Side-chain swaps in a minibinder against a putative glycolipid-binding protein

The starting design was an 87-residue helical minibinder, and its target was a putative glycolipid-binding domain-containing protein from Micrococcales, possibly just one domain of it. Nothing here was measured in a lab: the structures and the effect of every swap were computed.

Target sequence: MSATPEIASRSAYTWRGVDDPGRIDHAVVRMGAESMSAHGTSTTSTYATSWDLDVGPGWVTRALRVSAHADGWSRALVLTRETDGTWSARTSVDGHCELVPPGLSDPRDIGGAIDCDLALSPVTDTMPIRRLGLLSGDVPATGLVMAWVEVPSLRVIRSDQSYASSGALVHYRSLTRGVAVDLDVDHHGIVVNYPGMARHVPQTASTSHEERDPRPAG

Starting binder sequence: DEERRALLIVVRILRFSDGGGQFDDLLKAASKAKTPEEALEAFAKALDPDSEDEVFDRAEKAVDDEKHRRDVREARELLREYRRRHR

Folding the sequences together gives this model.
Amino acid sequence: MSATPEIASRSAYTWRGVDDPGRIDHAVVRMGAESMSAHGTSTTSTYATSWDLDVGPGWVTRALRVSAHADGWSRALVLTRETDGTWSARTSVDGHCELVPPGLSDPRDIGGAIDCDLALSPVTDTMPIRRLGLLSGDVPATGLVMAWVEVPSLRVIRSDQSYASSGALVHYRSLTRGVAVDLDVDHHGIVVNYPGMARHVPQTASTSHEERDPRPAG
Amino acid sequence: DEERRALLIVVRILRFSDGGGQFDDLLKAASKAKTPEEALEAFAKALDPDSEDEVFDRAEKAVDDEKHRRDVREARELLREYRRRHR
């Protein structure tokens, strides 16, 4: 009896940066009924990241692992949340750059958080969307504290955010960045369009023309 | 409002598969709709009757589980019924 593979769905996503068309993000997401695992990359002209995300039952973050590489330096973060809600971070740094140190200076600053939020990555909006039931539509606003991971520094800070929905739209607000936008998401709750940040794009390989015939006339 | 929710699920599926934004207006109109009939009106305005079956076929192929495939099939039938009522 194998229940796990039939319950989980597996999808691949590519996004292009709206604020930076040269930023390309890719993720593979395994979606469970109340959980998710994912891994991916983000590549810009100055740095690249790779990451792994483990989200347990109830859409509660267990771990986020990120590495960032750039000319002359690299750094890594392992951010974990224990079942009692305690956050901890392990970091490494190689080379020198002028970015702030990675990691979490005071875990108490994010003690109320149950979600990580990897900056510029569309995948981490999924946990609030699914946990709060926003896909059902017409859900009143809920304020959340997030463990926000800045890229490429990998510094972890508090971010206060708000999520609501009306119809198929998710109303997102970040008090930390002073922005309010409407996200659209797919049927799994993965962001398709995040105005000003990211837009889902078709895979560039085998699927770009399967929905229509690309053959020349004649 | 089970029918309205099914229609919203389908809007998300269509929006995901679109890539170019052609369903942006449908998404906004369906999100403002308060009844299944209002949502169906948005679908009927957004979809060309001559290509509608192809759009729903693509949407059904795009989903990876049977529950969402049933939602797509239900939405298609609801729209067909809507068009029959509004000839």

The binder lay with helix 1 across a patch of target strands and loops. From that helix, R4 formed a salt bridge with target D138, and L8 rested on G167. R12 hydrogen-bonded to the backbone of L135 and G167 while lying against L135, A168 and V185 through H187. R15 paired with D184 but also sat near the like-charged R199, and F16 nestled among Y13, D186 and H200.

On helix 2, binder L27 covered target A168, L169 and D184, while S31 met G167 and hydrogen-bonded to the A168 backbone. Binder I13, V63 and H68 gathered around target H187, and D64 hydrogen-bonded to H188. Each candidate was made from the best design so far, called the baseline, and compared with it. Swaps always refer to the binder.

1. I9F/L27D gave a large predicted loss. I9 on helix 1 had only grazed target H187, whereas L27 had covered A168, L169 and D184. The candidate could not be placed on the target with confidence, so there were no new contacts to read. An aspartate at 27 would put negative charge beside D184 and remove a nonpolar cover, which is a plausible cause, but the bulkier F9 could also have contributed.

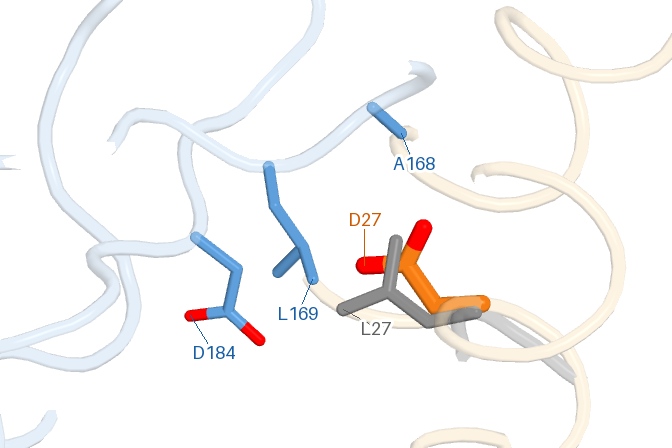
L27D laid onto the earlier design's pose near target A168, L169 and D184, with the old side chain in gray, the new one in orange and target residues in blue. Here and below, any dashes link polar atoms that lie close in one sampled model; the text follows the consensus of the predictions, so the two can differ.

2. R4E was computed to be strongly unfavorable. The arginine on helix 1 had formed a salt bridge with target loop residue D138, and with glutamate there the model found no reliable binding position. The likely reason is that reversing the charge turned an attraction into a repulsion between two carboxylates.

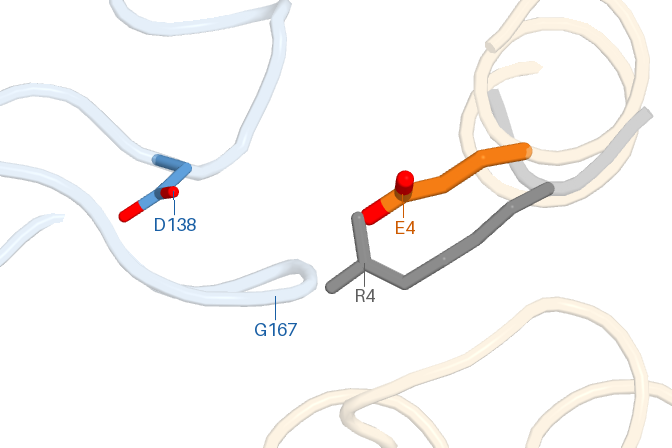
R4E with target D138 and G167.

3. With S31A/H68Y, the modelled interface deteriorated sharply. S31 had touched target G167 and hydrogen-bonded to the A168 backbone, and H68 on helix 5 had leaned on H187. Alanine lacks the serine hydroxyl, and tyrosine needs more room than histidine. Either could have mattered, and with the candidate's placement uncertain, the two could not be separated.

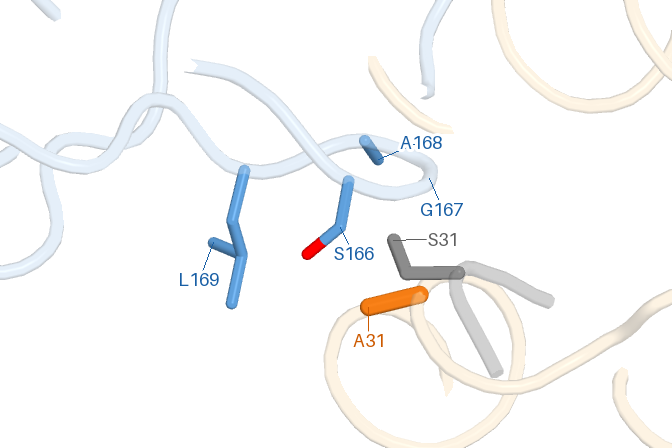
S31A with target S166, G167, A168 and L169.

4. G20Y was predicted to bind better. The loop glycine, having no side chain, had scarcely reached target R199, while the tyrosine lay against both R199 and N193. An aromatic ring makes a good broad partner for the flat ends of arginine and asparagine, which may explain the gain. Binder R15 also lost its uncomfortable closeness to R199, although R12 gave up its hydrogen bond to G167. This candidate became the baseline.

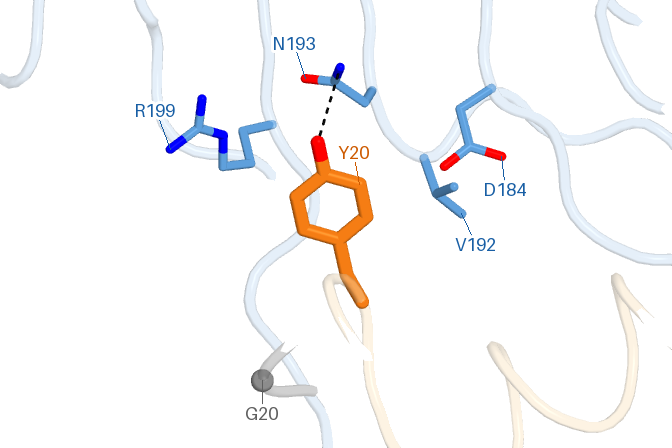
G20Y with target D184, V192, N193 and R199, the old binder laid onto the new pose.

5. For D18L, the result was a large predicted loss. D18 sat in the loop after helix 1 and had no consistent contact with the target, yet the leucine version could not be docked convincingly. The contacts do not explain this. Aspartates often stabilize turns by hydrogen-bonding to nearby backbone, so a role in the binder's own shape is one possibility.

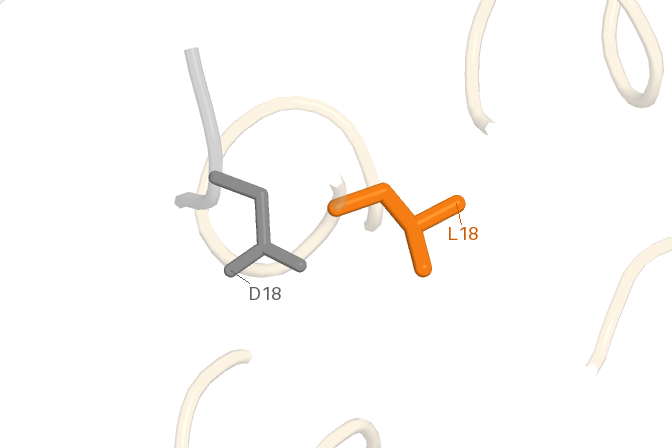
D18L laid onto the earlier design's pose, with no target residue close enough to draw.

6. V63D was predicted to bind much worse. The loop valine had rested against target H187, and the aspartate left the complex without a dependable arrangement. A carboxylate is costly to shield from water, so this snug spot may have been a poor home for a charge, even next to a histidine.

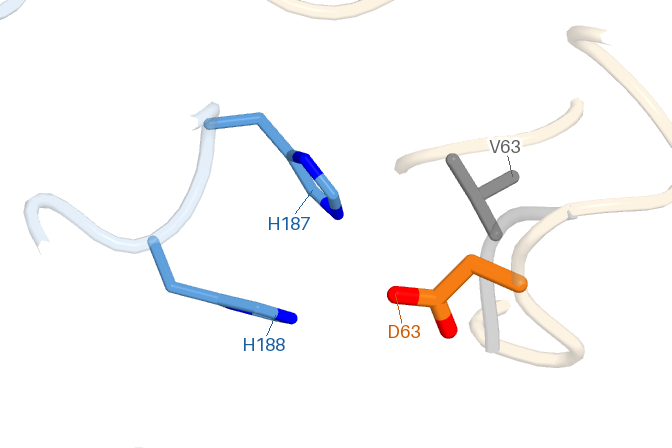
V63D laid onto the earlier design's pose, with target H187 and H188.

7. S17I brought a predicted gain. The serine at the end of helix 1 had made no lasting target contact, and the isoleucine only brushed P202, but the binder shifted on the target. R12 recovered its hydrogen bond to G167, L27 gained contact with D184, and S31 with L169. In exchange, R5 left S136, R12 lost a hydrogen bond to the A168 backbone, and Y20 came away from N193. The benefit therefore seems to have come from reseating the binder more than from the isoleucine's own contact. The baseline now carried S17I/G20Y.

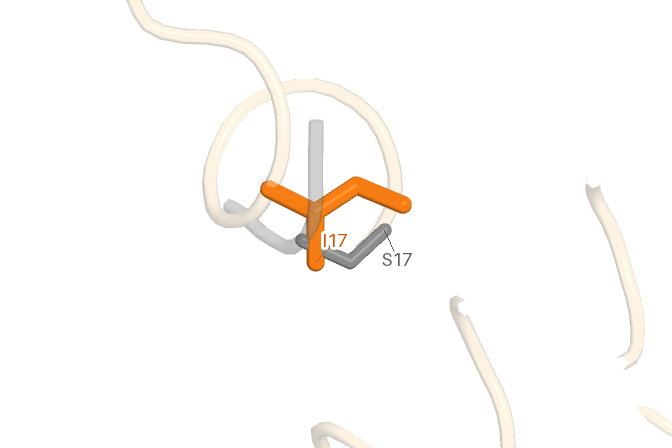
S17I, the old binder laid onto the new pose, with no target residue close enough to draw.

8. The modelled interface deteriorated greatly with V11Y. The valine on helix 1 had just skimmed target A168, whereas the tyrosine pressed against A168 and D184 and hydrogen-bonded to the latter. Binder L8 gained contact with A168 as well, and R15 with D184. However, R12 lost its G167 hydrogen bond, and both R12 and L27 lost their hold on A168. The large ring apparently made its own contacts by displacing more valuable ones.

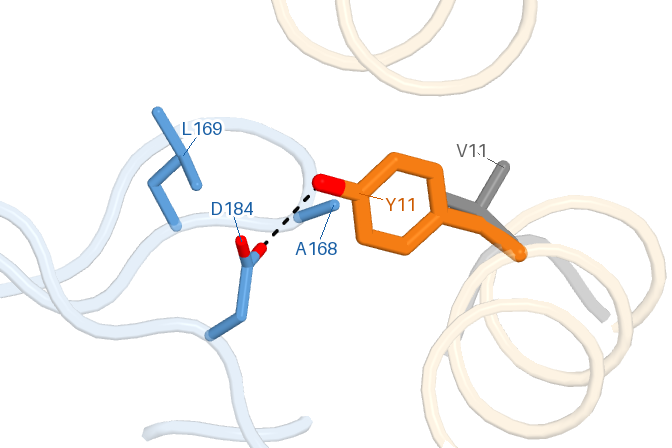
V11Y with target A168, L169 and D184.

9. K61E was computed to be highly unfavorable. The lysine on helix 4 had made only glancing contact with target S208, and the glutamate had no regular partner. Elsewhere, S31 slipped off G167, while L8 and R15 moved against A168 and D184, respectively. These small changes hardly account for the size of the loss. The target patch includes several aspartates, so making the binder more negative may have hurt at a distance.

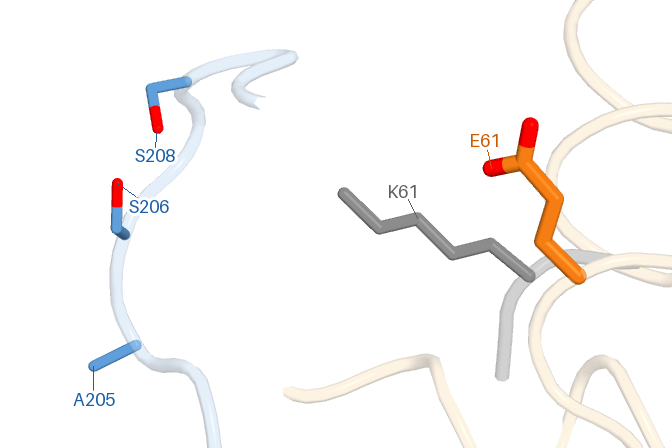
K61E with target A205, S206 and S208.

10. K61E/H68F came out as a predicted loss. E61 again gave up the faint contact with target S208, and F68 lay against H187 as the histidine had. Binder L27 lifted away from A168, L169 and D184, a loss that a new salt bridge from D24 to R199 and added contacts from L8 and R15 apparently did not offset. The drop was milder than with K61E alone, for no reason evident in the contacts.

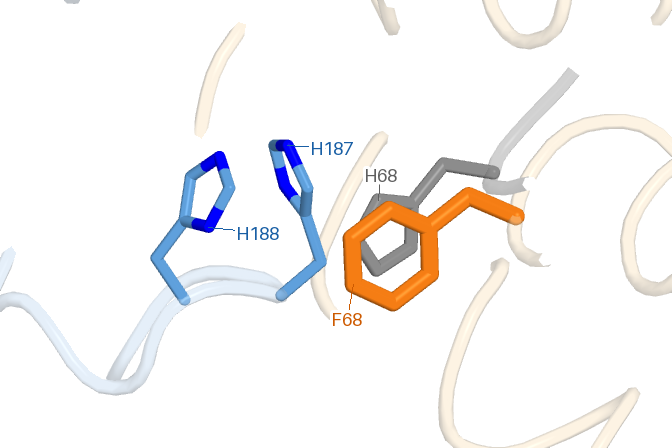
H68F with target H187 and H188.

11. On its own, H68F was predicted to bind worse. Phenylalanine kept the contact with target H187 but found no additional partner, while R12 lost contact with A168 and S31 with G167. With its surroundings unchanged, the somewhat larger ring may have nudged the binder enough to loosen its grip on that other loop.

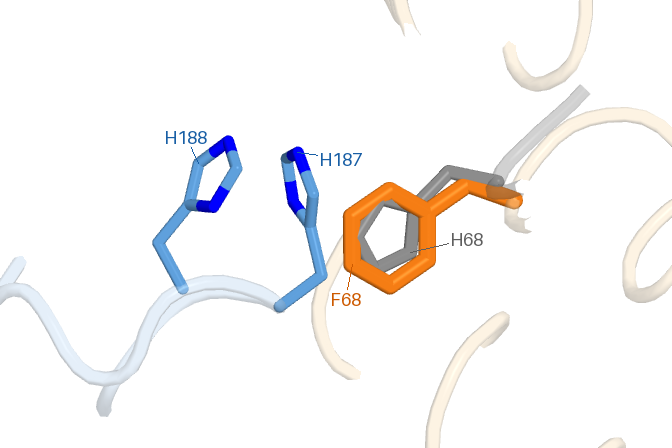
H68F with target H187 and H188.

12. R4K produced a large predicted loss. Although lysine kept the positive charge, the salt bridge to target D138 disappeared and nothing replaced it. Arginine reaches farther, and its guanidinium group can offer a carboxylate a pair of hydrogen bonds. Taken with R4E, this suggests that the position needed arginine's reach and geometry as well as its charge.

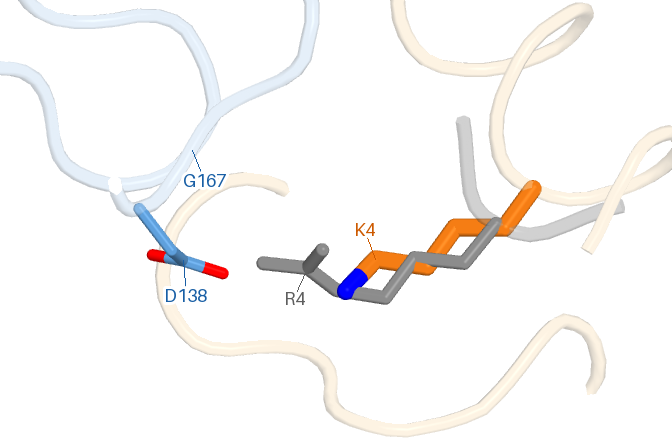
R4K with target D138 and G167.

13. Q22E/L27I was computed to be unfavorable. Neither glutamine nor glutamate at loop position 22 engaged the target. At 27, isoleucine made none of leucine's contacts with A168, L169 and D184. S31 also left G167, though R15 drew closer to D184. Isoleucine branches nearer the backbone and may have been the wrong shape to span this patch, but the added charge at 22 cannot be ruled out.

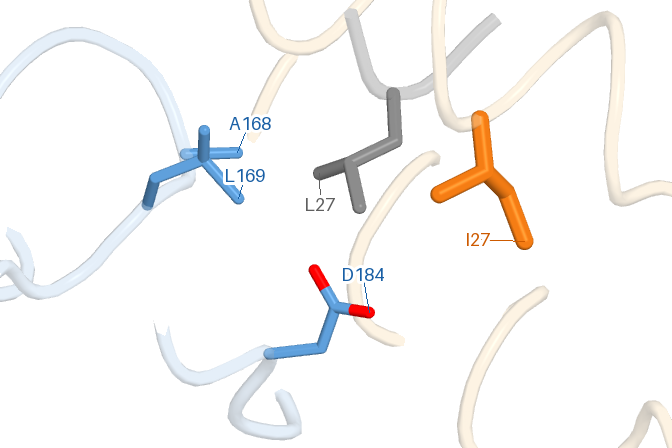
L27I with target A168, L169 and D184.

14. With R4K/H68F, the modelled interface deteriorated badly. F68 touched target H188 as well as H187 this time, but K4 again failed to hold D138. Since R4K alone had caused a large loss, the missing salt bridge was the likeliest cause, and the ring's wider contact did not make up for it.

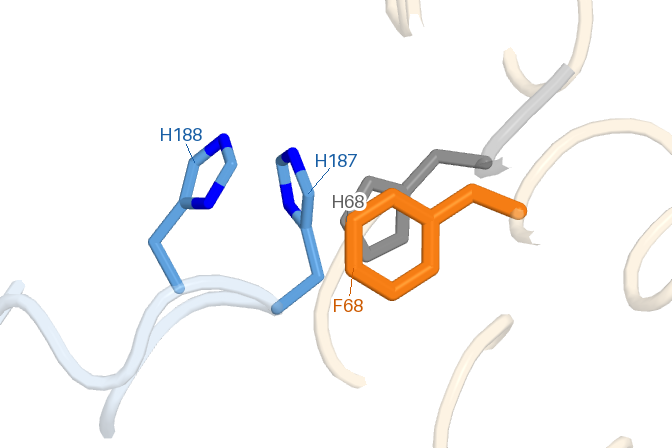
H68F with target H187 and H188.

15. K61E/E74R was predicted to bind far worse. Position 61 lost its light touch on target S208, and position 74 on helix 5 stayed out of the interface with either side chain. As in candidate 10, L27 came off A168, L169 and D184 while L8 and R15 gained contacts. Restoring the binder's net charge did not rescue K61E, which argues against overall charge as the whole explanation.

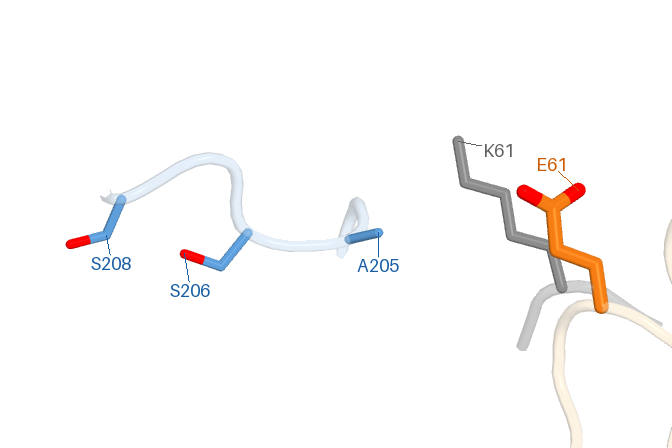
K61E with target A205, S206 and S208.

16. F16L/I17V led to a large predicted loss. F16 had lain among target Y13, D186 and H200, with a hydrogen bond from its backbone to H200, and leucine kept only the D186 contact. V17 no longer reached P202, and S31 lost L169. Removing a ring from between aromatic neighbors looks like the main cost, although shortening position 17 may also have undone some of the earlier gain.

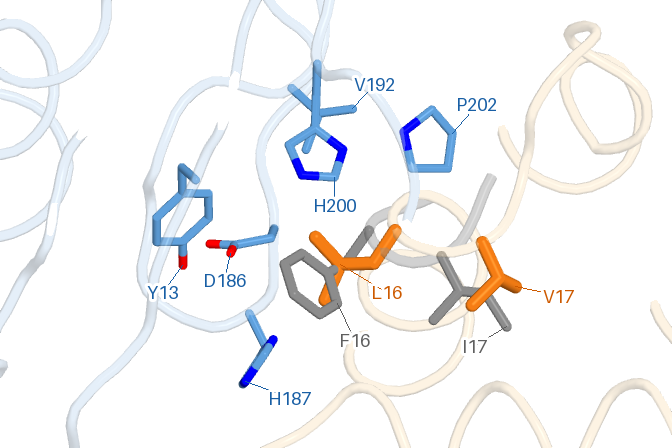
F16L/I17V with target Y13, D186, H187, V192, H200 and P202.

17. V63A/H68F was computed to be favorable. The alanine gave up valine's contact with target H187, while F68 lay against both H187 and H188. Binder D64 added a hydrogen bond to H187 and settled against H188. Because H68F alone had been a predicted loss, one reading is that the smaller, still uncharged residue at 63 made room for the ring and D64 to approach the histidines. V63A was never tried alone, so its separate effect is unknown. Both swaps were kept.

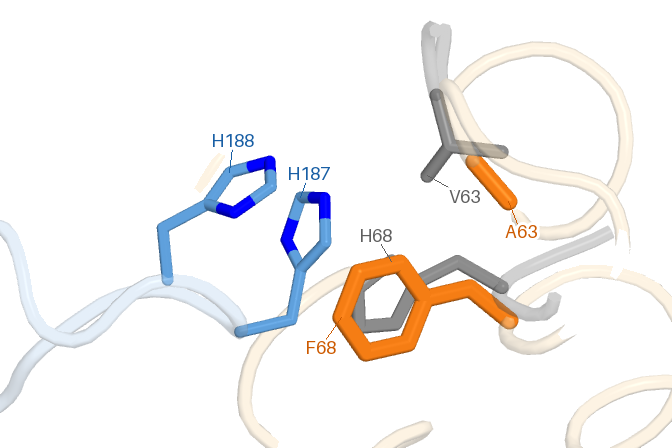
V63A/H68F with target H187 and H188.

The best design overall was candidate 17, carrying S17I/G20Y/V63A/H68F. It was predicted to bind far better than the start, and its interface was modelled with confidence.

Final binder sequence: DEERRALLIVVRILRFIDGYGQFDDLLKAASKAKTPEEALEAFAKALDPDSEDEVFDRAEKAADDEKFRRDVREARELLREYRRRHR

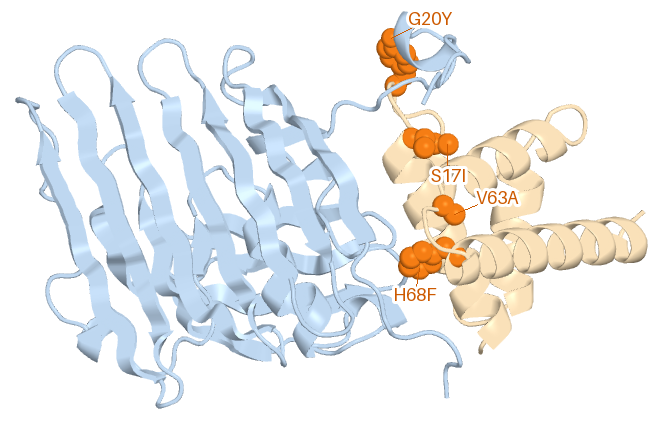
The whole final complex, with the target in pale blue, the binder in pale orange and the side chains that differ from the start as orange spheres.

For this target, the predictions favor a binder anchored by helix 1. That means arginine at 4 to reach target D138, arginine at 12 for the L135 and G167 backbone, arginine at 15 for D184, and an aromatic ring at 16 among Y13, D186 and H200. L8 and I13 add nonpolar contact with G167 and H187. On helix 2, they favor leucine at 27 over A168, L169 and D184, and serine at 31 for the A168 backbone. Of these positions, only 4 was tested by single swaps, so the others rest on modelled contacts or paired swaps.

At target H187 and H188, the favored arrangement was F68 together with a small A63 and a hydrogen-bonding D64. Tyrosine at 20 and isoleucine at 17 each gave a predicted gain, though neither was among the final model's main contacts. The predictions argue against lysine or glutamate at 4, a bulky ring at 11, and an acid at 61 or 63. They also favor keeping D18, despite its lack of target contact, and distrusting any new contact that comes at the expense of R12 or L27 on the G167–L169 stretch unless the interface as a whole improves.